Nanobody variants against a bacterial DUF6883 domain-containing protein

Target sequence: MNAEHAVIDPKKLAAYALDSTHPTGGHKARVFESALGYNPTNADVLAARIQEGVLSAPAKVLQANNYGQTMAVDMPILGVNGETAIVRTGWMYETDALVPRLTTIFVK

Starting binder, a nanobody numbered sequentially along its chain: QVQLVESGGGLVQVGGSLRLSCVVSGSDFSLHVTGWYRQAPGKRREMVADILRRGTTIYAGSVKGRFTISRDNAKKTSYLQMNNVKPEDTGVYYCRLALGKEYWGQGTQVTVSS

Backbone model:
Amino acid sequence: MNAEHAVIDPKKLAAYALDSTHPTGGHKARVFESALGYNPTNADVLAARIQEGVLSAPAKVLQANNYGQTMAVDMPILGVNGETAIVRTGWMYETDALVPRLTTIFVK
Amino acid sequence: QVQLVESGGGLVQVGGSLRLSCVVSGSDFSLHVTGWYRQAPGKRREMVADILRRGTTIYAGSVKGRFTISRDNAKKTSYLQMNNVKPEDTGVYYCRLALGKEYWGQGTQVTVSS
Repeated sequence: MNAEHAVIDPKKLAAYALDSTHPTGGHKARVFESALGYNPTNADVLAARIQEGVLSAPAKVLQANNYGQTMAVDMPILGVNGETAIVRTGWMYETDALVPRLTTIFVK
Repeated sequence: QVQLVESGGGLVQVGGSLRLSCVVSGSDFSLHVTGWYRQAPGKRREMVADILRRGTTIYAGSVKGRFTISRDNAKKTSYLQMNNVKPEDTGVYYCRLALGKEYWGQGTQVTVSS
């Protein structure tokens, strides 16, 4: 996986993965805060740690879908509270893309 | 055995400066992620700064622009330069080292007084 140029947008991370009031992702966001201390105000720290972790963790190739090839990367992520948890990240190589895009994230 | 020894803590006046050091022995320091955490009485431990594997530095929002993390691989030492300190910076500062396994120092006390 060409992880060096992986696309991680901290604003999208804050708006969806870390927003505890989000209708579909709210419970996952609450786990990020309770387990690791991440919330929208420190999404840039989480993004930087995911960027680093994806360079060193093995990717699991998943089933392709209509949009392209999907992959999962499980990585240990250090919280701002000093705790560590395994975080699953989902990635997509869209058809003909050279760079993967983060599509899902949650604490396992 | 990996050992981390923090030093440089102490009493500092509001607005002052202090430099913390963490000397590492028993490991290949250059391959590790290094960082600093702190804990104030009655509060949870919180991240202050890290240097990631590729040299990227990250900071807690409360210390950005005031604190600087650095490392000297030849001396196997991590540094935290604390400038313009505030009362809320009071706490025990812990050095952290990670390569797969995590190692923590015993901590050094920083007390900011008016």

All structures and effects described here come from computation, and real binding may differ.

1. I need a binder at least as good as the parent, the best design so far. Does swapping I to V at position 58 clear that bar? Result: Yes, it is predicted to surpass it. In the binder's CDR2, I58 rests against target R49, whereas V58 meets V45. A small hydrophobic side chain plausibly suits this greasy spot on the helix. The variant becomes the parent.

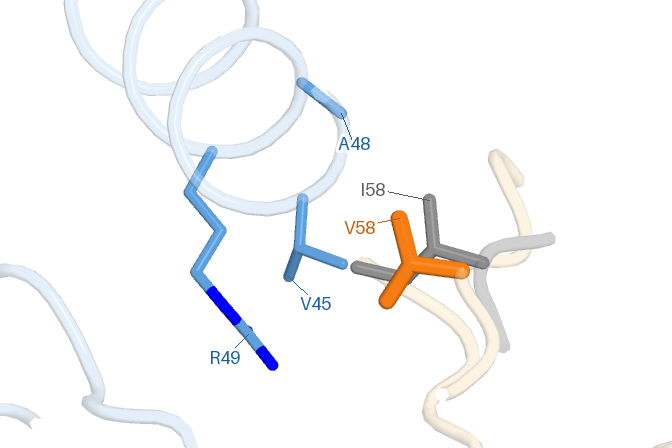
I to V at position 58 near target V45, A48 and R49, with the old side chain gray, the new one orange and target residues blue. In every panel, a dashed line is a polar contact in that particular model; the text counts only contacts that most of the models share.

2. How would you describe the impact of R to K at position 53 with R to W at position 96? Result: Strongly negative, most likely. In the parent, R53 of CDR2 grazes target E52 and S56, and R96 of CDR3 lies against target L78. The variant cannot be placed reliably, so neither swap can be singled out.

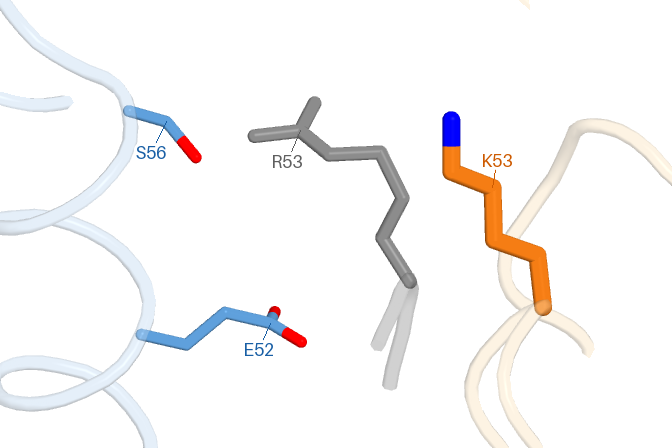
R to K at position 53, overlaid on the parent's pose, with target E52 and S56.

3. Does Y to M at position 59 enhance binding? Result: No, predicted binding drops sharply. Binder Y59, in CDR2, only brushes target V45, yet the variant has no dependable docking position. So light a contact does not explain the loss.

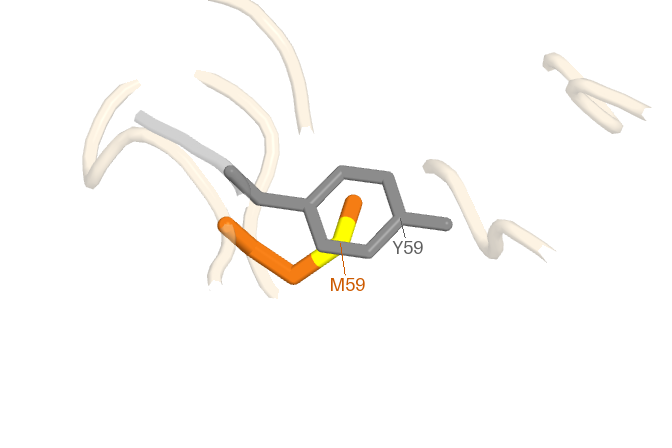
Y to M at position 59, with no target residue near enough to draw.

4. Weaker or stronger: the binder with D to N at position 50 and R to S at position 54? Result: Much weaker, by prediction, with no convincing bound arrangement. In the parent's CDR2, D50 forms a salt bridge with target R49, while R54 skims target E52 and L55. Neutral asparagine cannot form that bridge, a plausible cause, though the swaps are not separated.

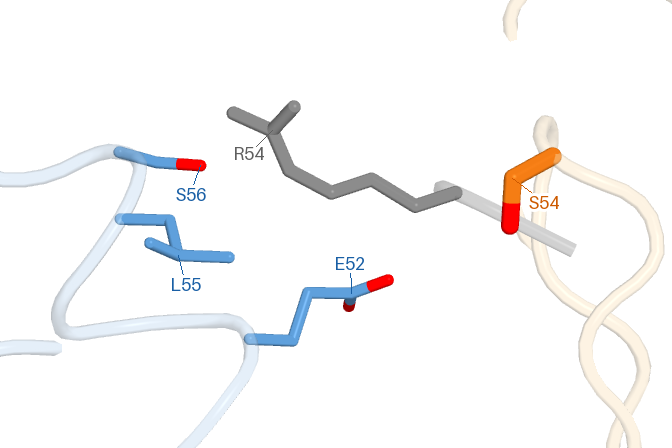
R to S at position 54, overlaid on the parent's pose, with target E52, L55 and S56.

5. Does D to N at position 50 with Y to N at position 59 at least match the parent? Result: No, it is expected to fall far short, and its placement is uncertain. The binder again gives up the charge that pairs with target R49. However, changing Y59 alone is already costly in variant 3, so either swap could be responsible.

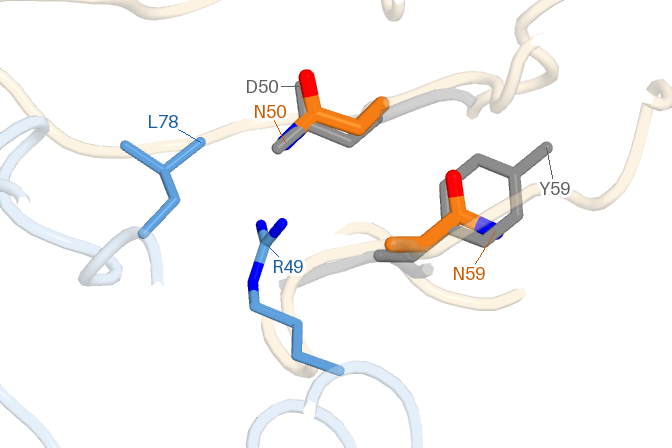
D to N at position 50 and Y to N at position 59, overlaid on the parent's pose, with target R49 and L78.

6. What is the impact of R to Y at position 53? Result: Very negative, most likely. This swap alone leaves the binder without a credible fit. Although R53 sits only loosely against target E52 and S56, something particular to arginine, perhaps its charge and reach near the acidic E52, seems to matter.

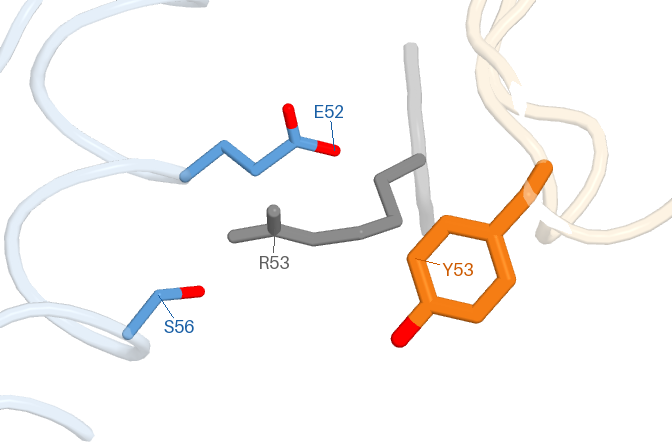
R to Y at position 53, overlaid on the parent's pose, with target E52 and S56.

7. Do R to P at position 53 and R to S at position 54 enhance binding? Result: No, they greatly reduce modelled binding, and no reliable complex emerges. The binder loses both positive charges beside target E52, and proline may also distort the CDR2 turn.

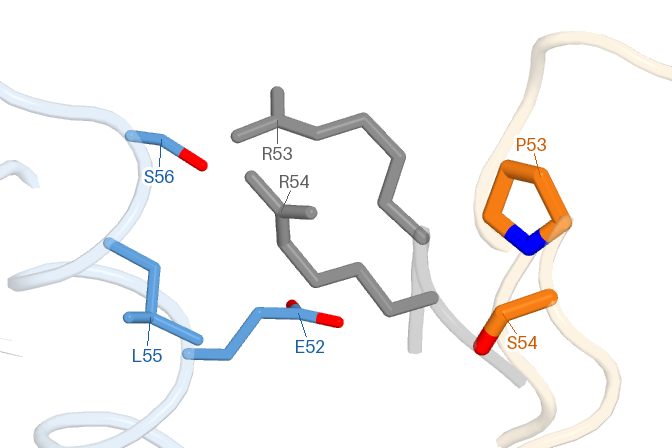
R to P at position 53 and R to S at position 54, overlaid on the parent's pose, with target E52, L55 and S56.

8. Weaker or stronger: V to Q at position 33 with T to I at position 57? Result: Stronger, as predicted for the pair. In the binder's CDR1, V33 makes no lasting contact, while the longer, polar Q33 just reaches target E52. Position 57, in CDR2, has no consistent contact before or after. The new reach may help, but neither swap is tested alone. Both carry forward.

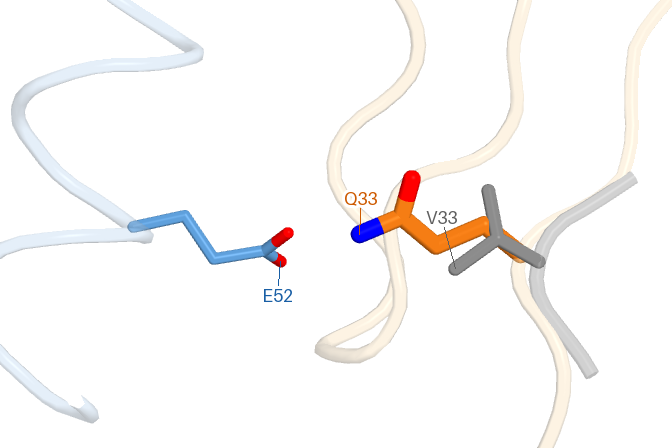
V to Q at position 33, with target E52.

9. Does D to E at position 50 with L to A at position 52 equal or beat the parent? Result: No, it is predicted to fall well below it, with no trustworthy placement. Binder L52, in CDR2, covers target A48 and E52, and alanine is probably too small to do so. Glutamate keeps the charge that faces target R49 but lengthens its reach, which may also cost something.

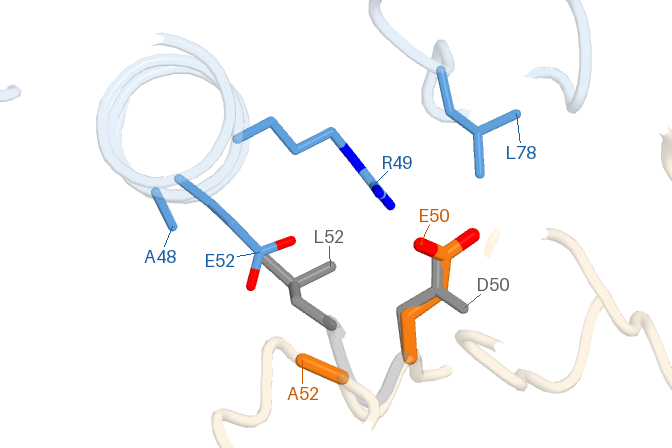
L to A at position 52 and D to E at position 50, overlaid on the parent's pose, with target A48, R49, E52 and L78.

10. What impact do L to G at position 31 and T to R at position 56 have? Result: Positive, most likely. In CDR2, T56 merely grazes target A48, whereas R56 lies against it, presumably using its long hydrocarbon stem. Position 31, in CDR1, makes no regular contact either way. The binder's framework Y37 gains a hydrogen bond to target R49 and contact with V80, and binder R53 settles against target E52. The swaps share the credit and both enter the parent.

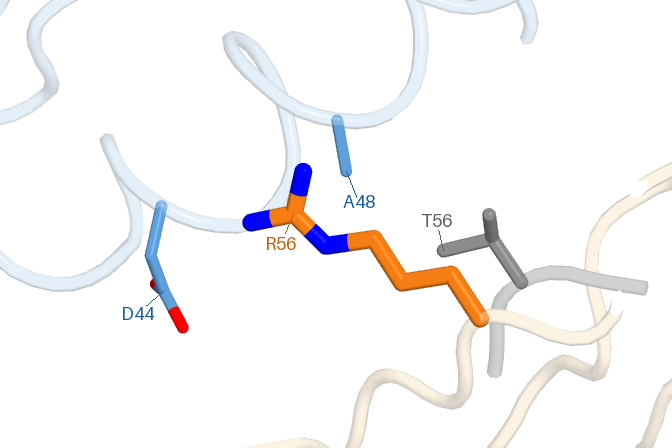
T to R at position 56, with target D44 and A48.

11. Does G to V at position 100 enhance binding? Result: No, it reduces predicted binding. Neither residue at this CDR3 position holds the target. Even so, binder Q33 loses a hydrogen bond to target E52, and binder Y37 loses those to target R49 and the G79 backbone. Glycine's flexibility may help the loop accommodate this fit.

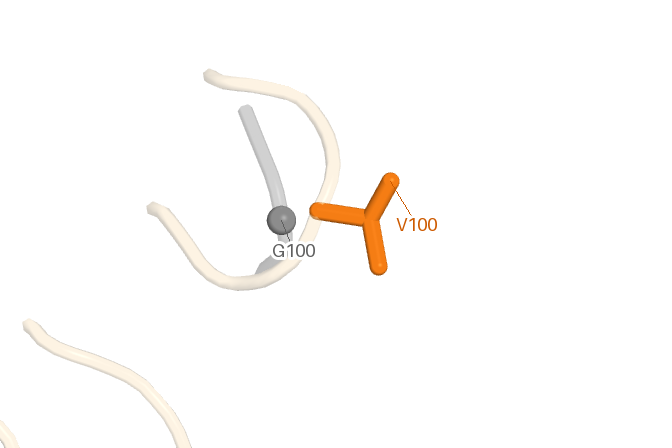
G to V at position 100, with no target residue near enough to draw.

12. Weaker or stronger: R to S at position 54 with A to G at position 98? Result: Neither, in the prediction. Binder S54 keeps the backbone hydrogen bond to target E52 and adds a side-chain one, but gives up R54's contact with target L55. Position 98, in CDR3, stays out of regular contact. Binder L99 now meets target P76 and L78, and binder Y37 meets target N81, while Q33 and R53 loosen from target E52 and Y37 loses its bond to target R49. Gains and losses appear to cancel, and the parent stays.

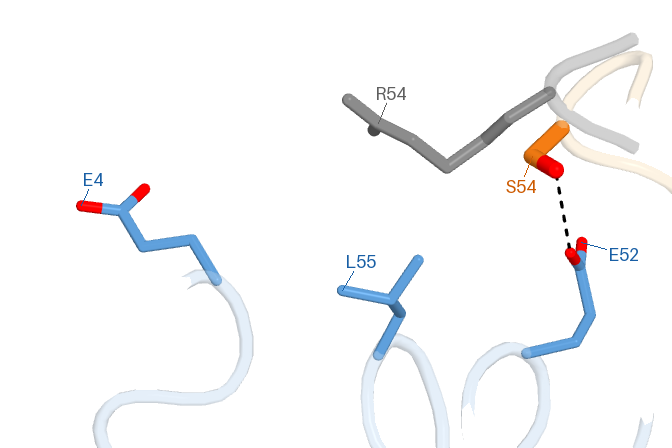
R to S at position 54, with target E4, E52 and L55.

13. Does L to I at position 52 with R to N at position 56 hold the parent's level? Result: No, it is expected to fall far short. Binder I52 still touches target A48 but no longer E52, and the shorter N56 leaves A48. Binder R54 also loses its hold on target E52 and L55. Together the swaps seem to loosen CDR2 from the helix.

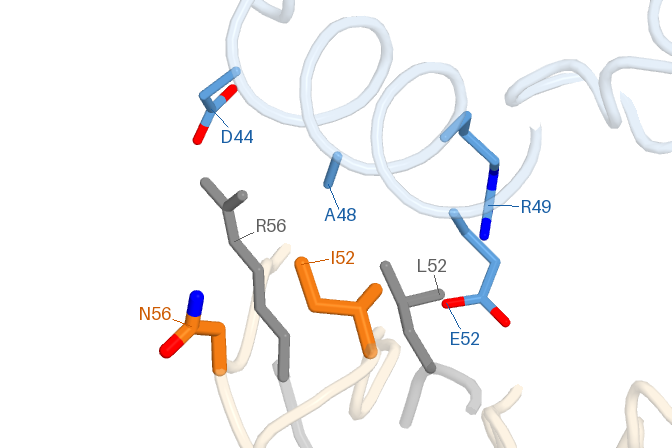
L to I at position 52 and R to N at position 56, with target D44, A48, R49 and E52.

14. How would you describe the impact of D to E at position 50 with L to Y at position 52? Result: Strongly negative, most likely, with the binding position unresolved. Tyrosine may be too bulky for the place where binder L52 meets target A48 and E52, though the longer acid facing target R49 could also contribute.

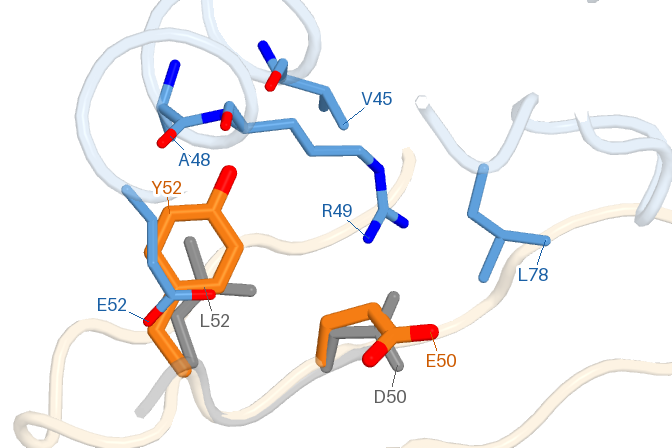
L to Y at position 52 and D to E at position 50, overlaid on the parent's pose, with target V45, A48, R49, E52 and L78.

15. Do D to E at position 50 and R to K at position 53 enhance binding? Result: No, computed binding falls steeply. Binder E50 keeps the salt bridge to target R49. Binder K53 keeps the backbone hydrogen bond to target E52 but no longer lies against it. Binder Q33 loses its bond to that glutamate, and Y37 lets go of target R49 and L78. Preserving charge is apparently not enough, so shape probably matters at one or both positions.

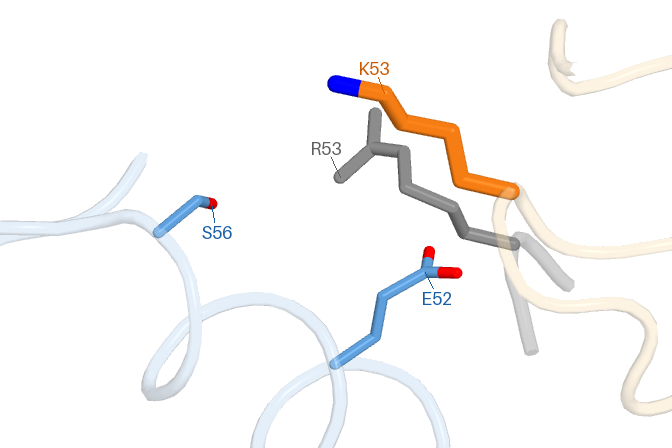
R to K at position 53, with target E52 and S56.

16. Weaker or stronger: V to I at position 58 with Y to R at position 59? Result: Neither, as modelled. Binder I58 shifts contact from target V45 back to R49, R59 brushes V45 much as Y59 does, and binder R54 loses its backbone bond to target E52. Position 59 therefore need not be aromatic, at least in this pairing. The parent stays.

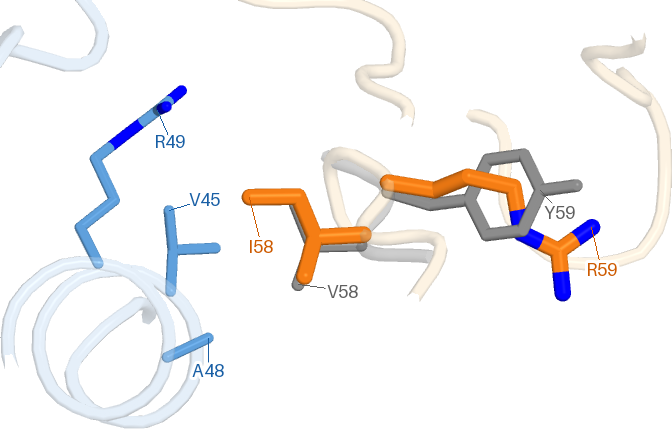
V to I at position 58 and Y to R at position 59, with target V45, A48 and R49.

The best design is variant 10, which carries G31, Q33, R56, I57 and V58 and is predicted to bind far better than the starting binder.

Its sequence: QVQLVESGGGLVQVGGSLRLSCVVSGSDFSGHQTGWYRQAPGKRREMVADILRRGRIVYAGSVKGRFTISRDNAKKTSYLQMNNVKPEDTGVYYCRLALGKEYWGQGTQVTVSS

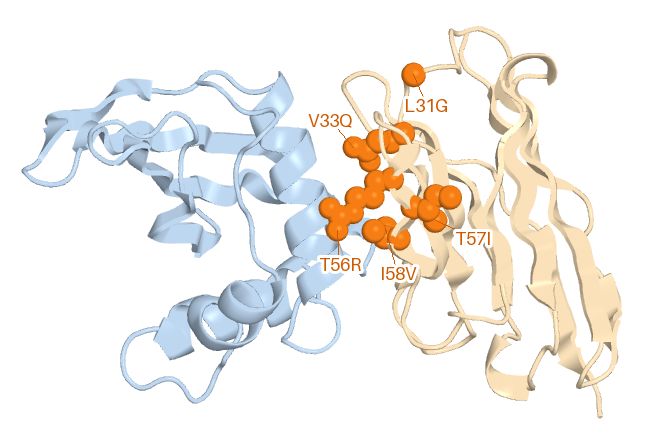
The whole final complex, with the target pale blue, the binder pale orange and the side chains that differ from the start as orange spheres.

What does this target want from a binder? Along its helix, the predictions favor a short acid, D50, paired with target R49, a leucine at 52 over target A48 and E52, and arginine at 53 beside target E52. They also favor a small hydrophobic V58 against target V45 and, each introduced with another swap, a polar Q33 bonding to target E52 and a long R56 against target A48.

The framework supplies much of the rest, though it is never varied. The binder's aromatic Y37 bonds to target R49 and the G79 backbone while covering L78, V80 and G82. Its hydrophobic M47 meets target V45 and V80, and its basic K64 pairs with target D44. In CDR3, R96 and E102 rest on target L78.

The predictions disfavor every variant that alters binder position 50, 52 or 53, even conservatively, although only 53 is changed alone. Methionine at 59 and valine at 100 are also best avoided, while serine at 54 appears tolerable alongside glycine at 98.